# Designing a minibinder for MraZ

The target is the transcriptional regulator MraZ from Limosilactobacillus fermentum.

Target sequence: MFMGEYTHTIDDKGRLIIPAKFRSQLGDDFIITRGLDHCLYGYPLIEWQAVQQRLASLPSTNANARKLVRYFYSAACECQFDKQGRVNLPANLMQHAYLERDCVVIGVASHFEIWDAERWASYQDAAASDFDQLAAGFDGLSF

Starting binder sequence: GRPLSKRQELALRFHERTFRKVKAYYERNPGDAKAREVAEKQAAIYKGAKDKREAIRELHVVDEKYPDAIVEFRAKYAAQQ

Modelled complex:
């Protein structure tokens, strides 16, 4: 279960520390790819397999499904930590998520996300005004 | 007005960086109508917003409306640095 918000920086060589609490759940190999809303999604391999099964159920005759699958998989990379718990982020993923230096790594249950820290602040500023209203938009939702 | 919170300061820095890069790309590529459209919307918000908090919210809407285009313009700007 990935939870919480952690601030880290990309170093001179394009490497980012993943929080130790998240590393203990990821194993030796994990996946980073494009996320919705221009962040990065990070998955343990077991969760990556579950995502693949869900996406495989999309109809291959649907052009939007093919576009989605291609966009998602073509950027996916298999990642490993170095001895300091850092991952090297490919330039295309950094561009997708606006990543330059300051990042926020957040847990979203089955996976984690990497955001540009300043853009995350803009996203949270918008969401803070809408939280109760967003929750009210879903029937049967309770906390 | 009141001082911006830390979160609002970070949000404003993101939008200022984004505008600077989109504007610089459009200035080198004046035939790109989408870049002009985005840059002009951003500029109008900075000139017309009543305060920085309103500017942040309005710039966030532009970011959400043109997310793929803005990513593209920033990437093209960076490739030429």
């Amino acid at each position: 279960m990935f939870m919480g918000e952690y601030t880290h920086t990309i170093d001179d060589k394009g490497r980012l520390i993943i929080p130790a609490k998240f590393r203990s759940q990821l194993g030796d190999d994990f996946i980073i790819t494009r996320g919705l809303d221009h962040c990065l999604y990070g998955y343990p391999l077991i969760e990556w397999q579950a995502v693949q099964q869900r996406l495989a159920s999309l109809p291959s005759t649907n052009a939007n499904a093919r576009k989605l699958v291609r966009y998602f998989y073509s950027a996916a990379c298999e990642c490993q930590f170095d001895k300091q718990g850092r991952v090297n982020l490919p330039a295309n993923l950094m561009q997708h998520a606006y990543l330059e230096r300051d990042c926020v790594v957040i847990g979203v249950a089955s996976h984690f996300e990497i955001w540009d820290a300043e853009r995350w602040a803009s996203y949270q500023d918008a969401a803070a005004s809408d939280f109760d209203q967003l929750a009210a938009g879903f029937d049967g939702l309770s906390f | 007005g009141r001082p911006l919170s830390k979160r609002q300061e970070l949000a404003l820095r993101f939008h200022e960086r984004t505008f600077r890069k989109v504007k610089a790309y459009y200035e080198r590529n004046p035939g790109d109508a989408k870049a002009r459209e985005v840059a002009e919307k951003q500029a109008a918000i900075y000139k017309g917003a009543k305060d920085k908090r309103e500017a942040i919210r309005e710039l966030h809407v532009v970011d959400e409306k043109y997310p793929d285009a803005i990513v593209e313009f920033r990437a093209k700007y960076a490739a030429q640095q």

All structures and binding outcomes here are computed predictions, not experimental measurements.

## Contacts with target Q95, Y98 and D125

Trial 1. Could you say whether A75->L is a favourable change for binding?

Prediction: No, unfavourable. In the binder's third helix, A75 rests against target Q95. The bulkier leucine finds no additional partner, and binder F14 loses its backbone hydrogen bond to target E118. The starting design remains the current lead.

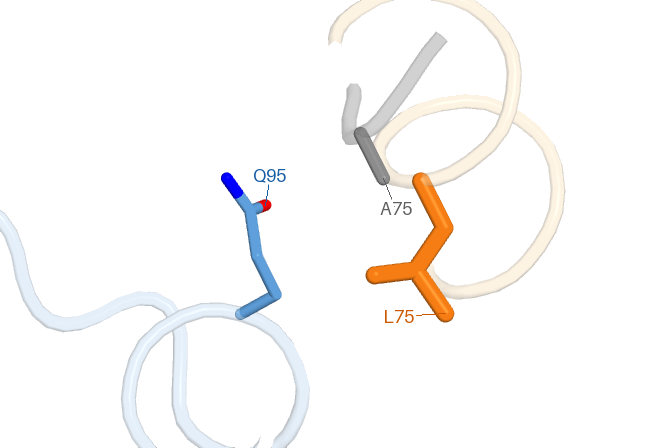
A75->L beside target Q95, with the old side chain gray, the new one orange and the target's residues blue. Dashes in these pictures mark polar contacts in a single prediction; only those that persist from model to model count as bonds in the text.

Trial 2. Does the I70->V variant represent an improvement in binding?

Prediction: No, a regression. Both side chains meet target Y98 from helix 3, but valine is one carbon smaller and may cover the ring less well. Other contacts shift too, including the loss of binder D63's salt bridge to target R119.

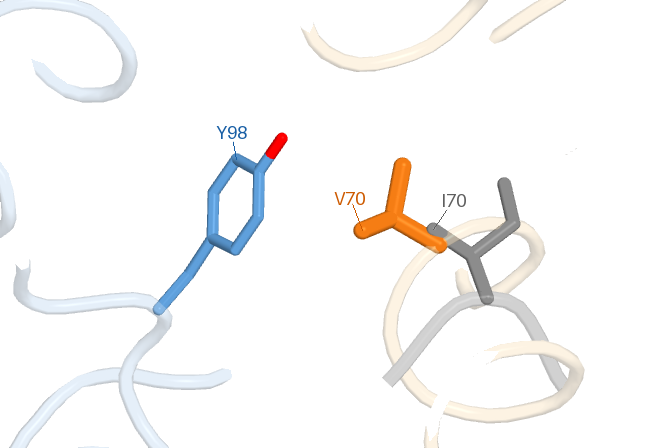
I70->V beside target Y98.

Trial 3. Does Q8->R make this binder stickier to the target?

Prediction: No, less sticky. Q8, in helix 1, only grazes target D125, whereas arginine lies against it and forms a salt bridge. Binder H60 meanwhile loses its hydrogen bond to target S122. This exchange does not clearly explain the decline.

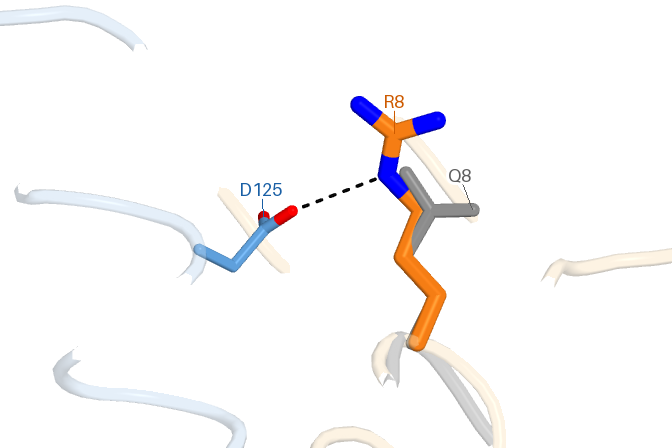
Q8->R beside target D125.

## The surface around target E100, E118 and R119

Trial 4. Imagine a binder that differs from the current lead only by R17->Y. How would its affinity compare?

Prediction: Much lower affinity. From helix 1, R17 forms salt bridges with target E100, D116 and E118. Tyrosine has no positive charge to offer this acidic cluster, a likely reason for the drop. The variant cannot be placed reliably on the target, so its contacts are unknown.

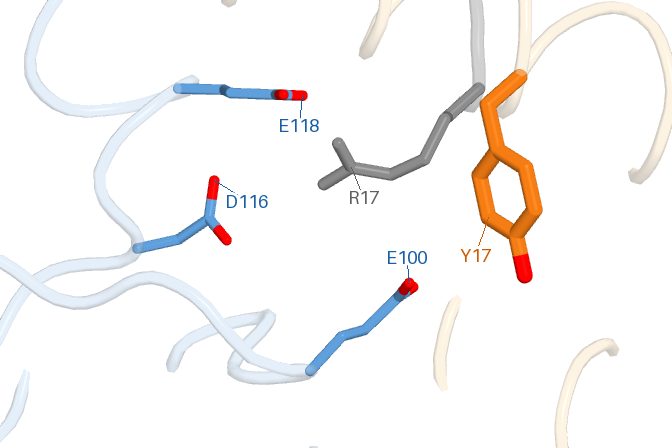
R17->Y laid onto the earlier design's pose, with target E100, D116 and E118.

Trial 5. Would you call R74->K a favourable mutation for binding?

Prediction: No, unfavourable. R74, in helix 3, lies against target Y98 and pairs with target E100. Lysine keeps the charge, yet loses the salt bridge and scarcely reaches Y98; binder D63 also loses its bridge to target R119. Arginine's flat end may suit the aromatic ring better.

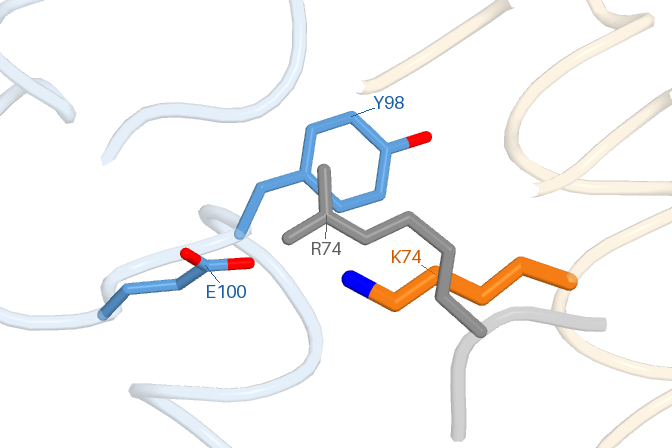
R74->K with target Y98 and E100.

Trial 6. Does F14->Y improve binding to the target?

Prediction: No, a regression. F14, in helix 1, nestles among target Y98, E118 and R119. Tyrosine keeps these neighbours but loses the backbone hydrogen bond to E118. Its added hydroxyl gains no hydrogen bond to the target and may be costly to bury.

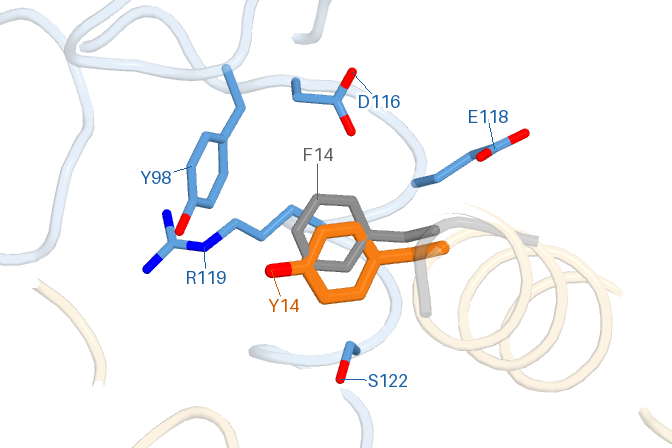
F14->Y with target Y98, D116, E118, R119 and S122.

Trial 7. Is the binder stickier with D63->F?

Prediction: Yes, stickier. This helix 3 position trades a salt bridge with target R119 for packing against both R119 and target Y98. Binder R17 also gains a hydrogen bond to the backbone of Y98. The aromatic packing plausibly outweighs the losses elsewhere: the hydrogen bonds from binder F14 and H60, and binder V71's contact with target H38. D63->F joins the current lead.

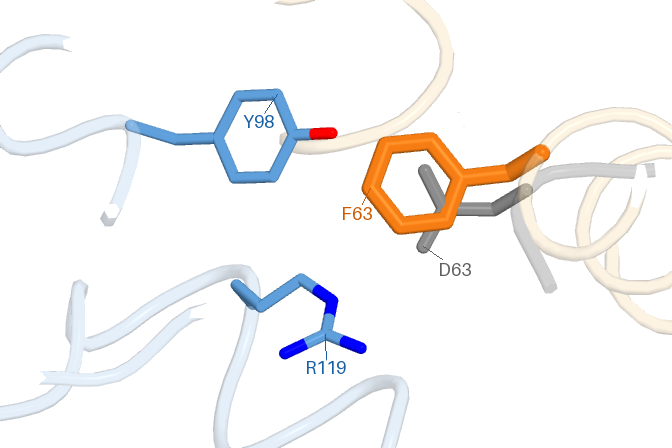
D63->F with target Y98 and R119.

Trial 8. Suppose the only change to this new lead is R17->E. How would its affinity compare?

Prediction: Much lower affinity. Arginine's salt bridges and its hydrogen bond to the target Y98 backbone disappear, and glutamate makes no lasting contact in return. The target's acidic cluster probably repels the negative side chain.

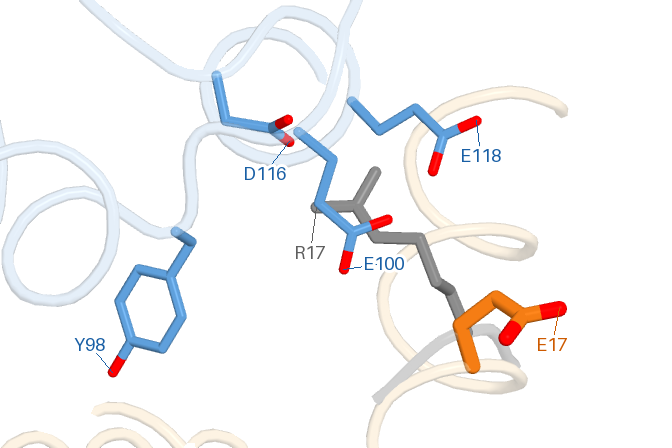
R17->E with target Y98, E100, D116 and E118.

## The far end of helix 3

Trial 9. Could you say whether Y77->L favours binding?

Prediction: Yes, it is favourable. Neither tyrosine nor leucine at this position touches the target consistently, so the contacts do not explain the gain. Leucine generally suits helices, and an effect on the binder's own fold is possible. The current lead now carries D63->F and Y77->L.

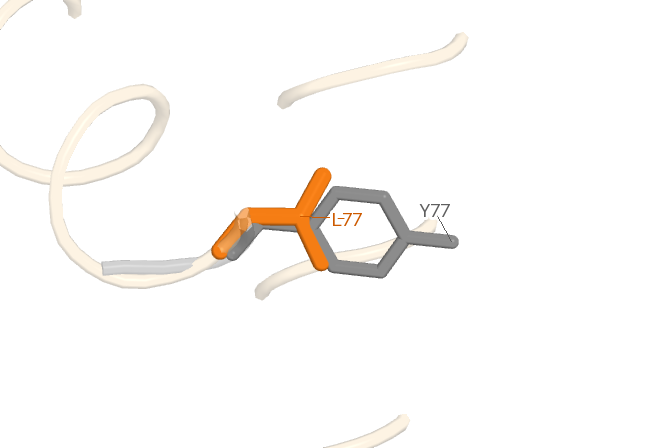
Y77->L, with no target residue close enough to be drawn.

## The middle of helix 1

Trial 10. With those mutations in place, does F14->Y represent an improvement in binding?

Prediction: No, a large regression. Phenylalanine still sits against target Y98, E118 and R119, while the tyrosine variant has no dependable bound arrangement. Binder F63 now shares Y98 and R119, which may leave less room for a hydroxyl.

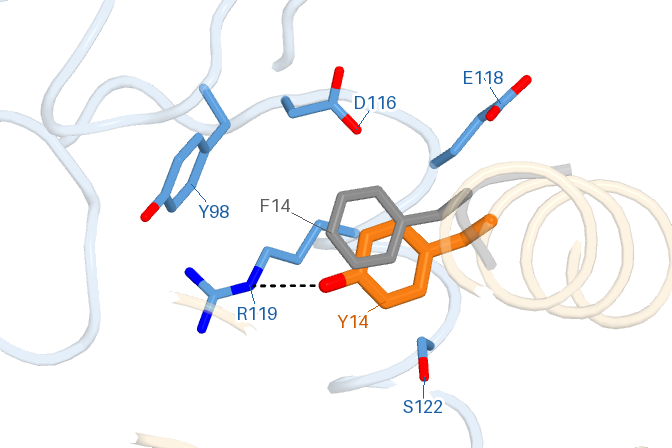
F14->Y near target Y98, D116, E118, R119 and S122.

Trial 11. Does R17->E make the current lead stickier?

Prediction: No, far less sticky. In place of arginine's network of bonds, glutamate puts a negative charge close to target E100, where repulsion is expected. Gains elsewhere, including a salt bridge from binder R13 to target E118, apparently cannot compensate.

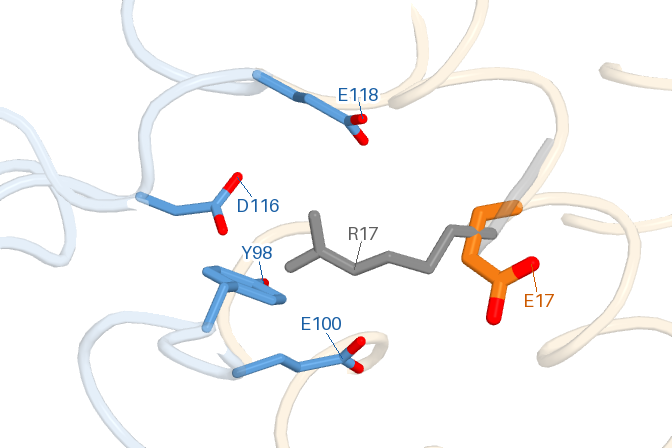
R17->E near target Y98, E100, D116 and E118.

Trial 12. Picture the current lead with R17->Y as its only change. How would its affinity compare?

Prediction: Much lower affinity. Tyrosine touches target E100 and hydrogen-bonds to it, and binder R13 again pairs with target E118. However, position 17 loses its salt bridges and its bond to the target Y98 backbone. A neutral hydrogen bond seems a poor substitute for a positive charge among these carboxylates.

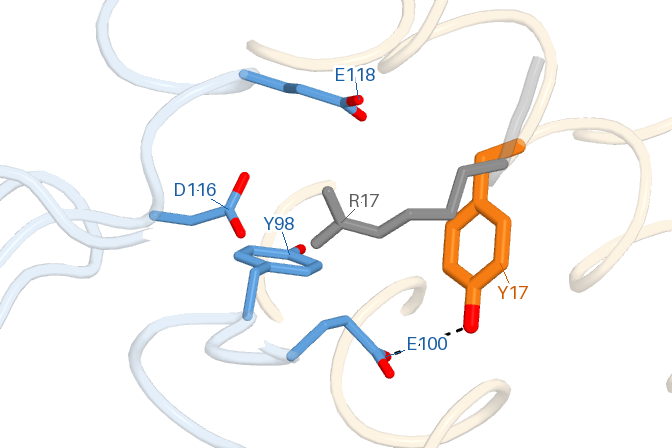
R17->Y with target Y98, E100, D116 and E118.

## Both helices around target Y98

Trial 13. Would you expect R74->Y to be favourable for binding?

Prediction: Neutral, neither favourable nor harmful. Tyrosine gives up the salt bridge to target E100 but stays against target Y98. Lysine, in an earlier lead, lost the bridge and most of that packing, which suggests that covering Y98 matters more than charge here. The current lead keeps R74.

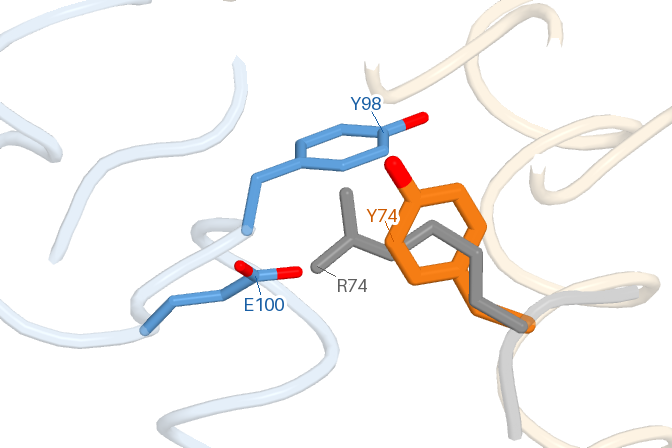
R74->Y with target Y98 and E100.

Trial 14. Is the R74->P variant an improvement in binding?

Prediction: No, a regression. Proline holds on to neither Y98 nor E100 of the target, and binder I70 also loses contact with Y98. Lacking a backbone amide hydrogen, proline may distort helix 3, which could explain why the effect spreads.

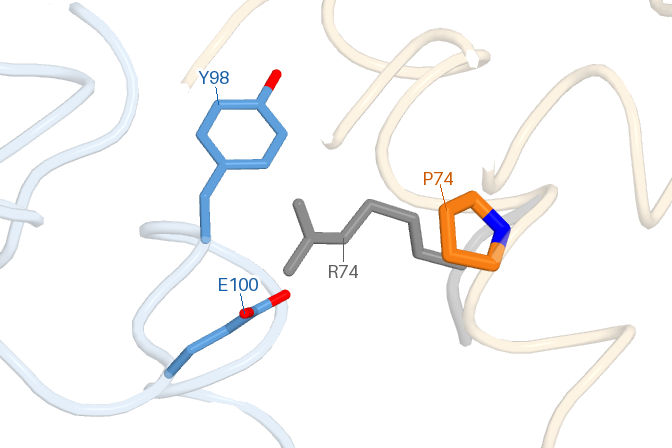
R74->P with target Y98 and E100.

Trial 15. Does P67->G make this binder stickier?

Prediction: Yes, stickier. In helix 3, P67 touches target H38 and makes a backbone hydrogen bond to target Y98. Glycine keeps only the bond, but binder F63 now reaches H38, and binder V71 meets target Q95 and H96. The smaller, more flexible residue may let its neighbours settle closer. P67->G joins the current lead.

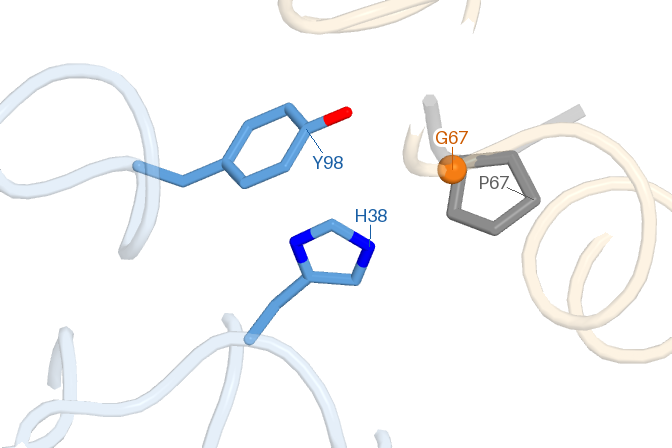
P67->G with target H38 and Y98.

Trial 16. Imagine adding only F14->Y to this lead. How would its affinity compare?

Prediction: Much lower affinity. Phenylalanine fits against target Y98, E118 and R119, but with tyrosine no trustworthy complex emerges. A poorly tolerated hydroxyl remains the likely cause, though there are no new contacts to inspect.

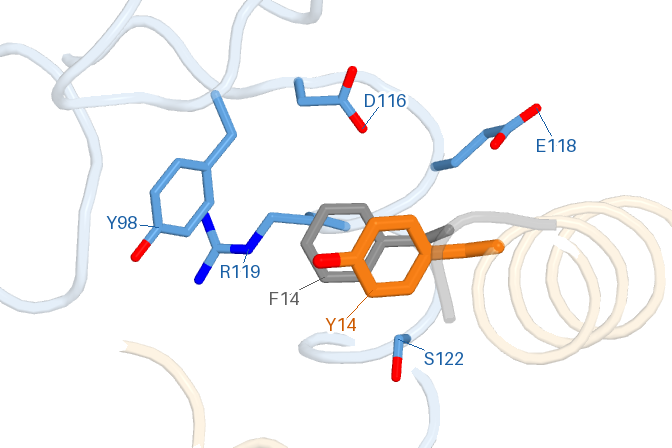
F14->Y alongside target Y98, D116, E118, R119 and S122.

## The whole interface

The best design overall combines D63->F, Y77->L and P67->G. It is predicted to bind far better than the starting design, and its interface is modelled with confidence.

Final binder sequence: GRPLSKRQELALRFHERTFRKVKAYYERNPGDAKAREVAEKQAAIYKGAKDKREAIRELHVVFEKYGDAIVEFRAKLAAQQ

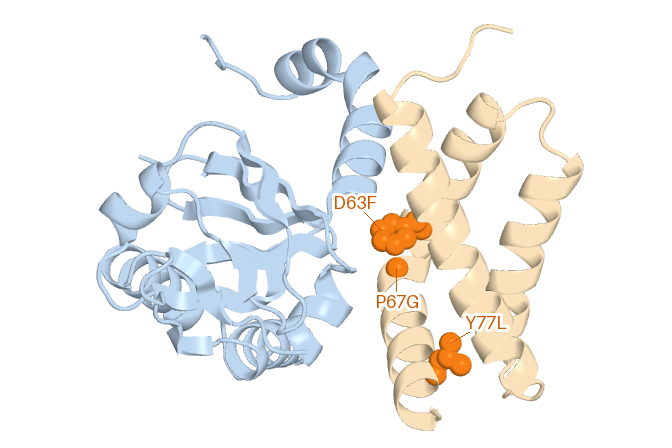
The final complex, with the target pale blue, the binder pale orange and side chains that differ from the start as orange spheres.

On binder helix 1, the predictions favour arginine at position 17, facing target E100, D116 and E118, and phenylalanine at 14, against target Y98, E118 and R119. Binder R7, L10, A11, R13 and H15 extend this face, although no trial tests them.

On helix 3, they favour surrounding target Y98: phenylalanine at 63, isoleucine at 70 and a broad side chain such as arginine or tyrosine at 74, with V71 alongside. Glycine is preferred to proline at 67, where the backbone makes the bond, and leucine to tyrosine at 77, away from direct contact.

Above all, the predictions argue against glutamate or tyrosine at binder position 17 and an added hydroxyl at 14. They also disfavour valine at 70, lysine or proline at 74, leucine at 75 and arginine at 8. Positive charge appears most valuable at the target's acidic cluster, while around target Y98 the predictions favour close packing over salt bridges.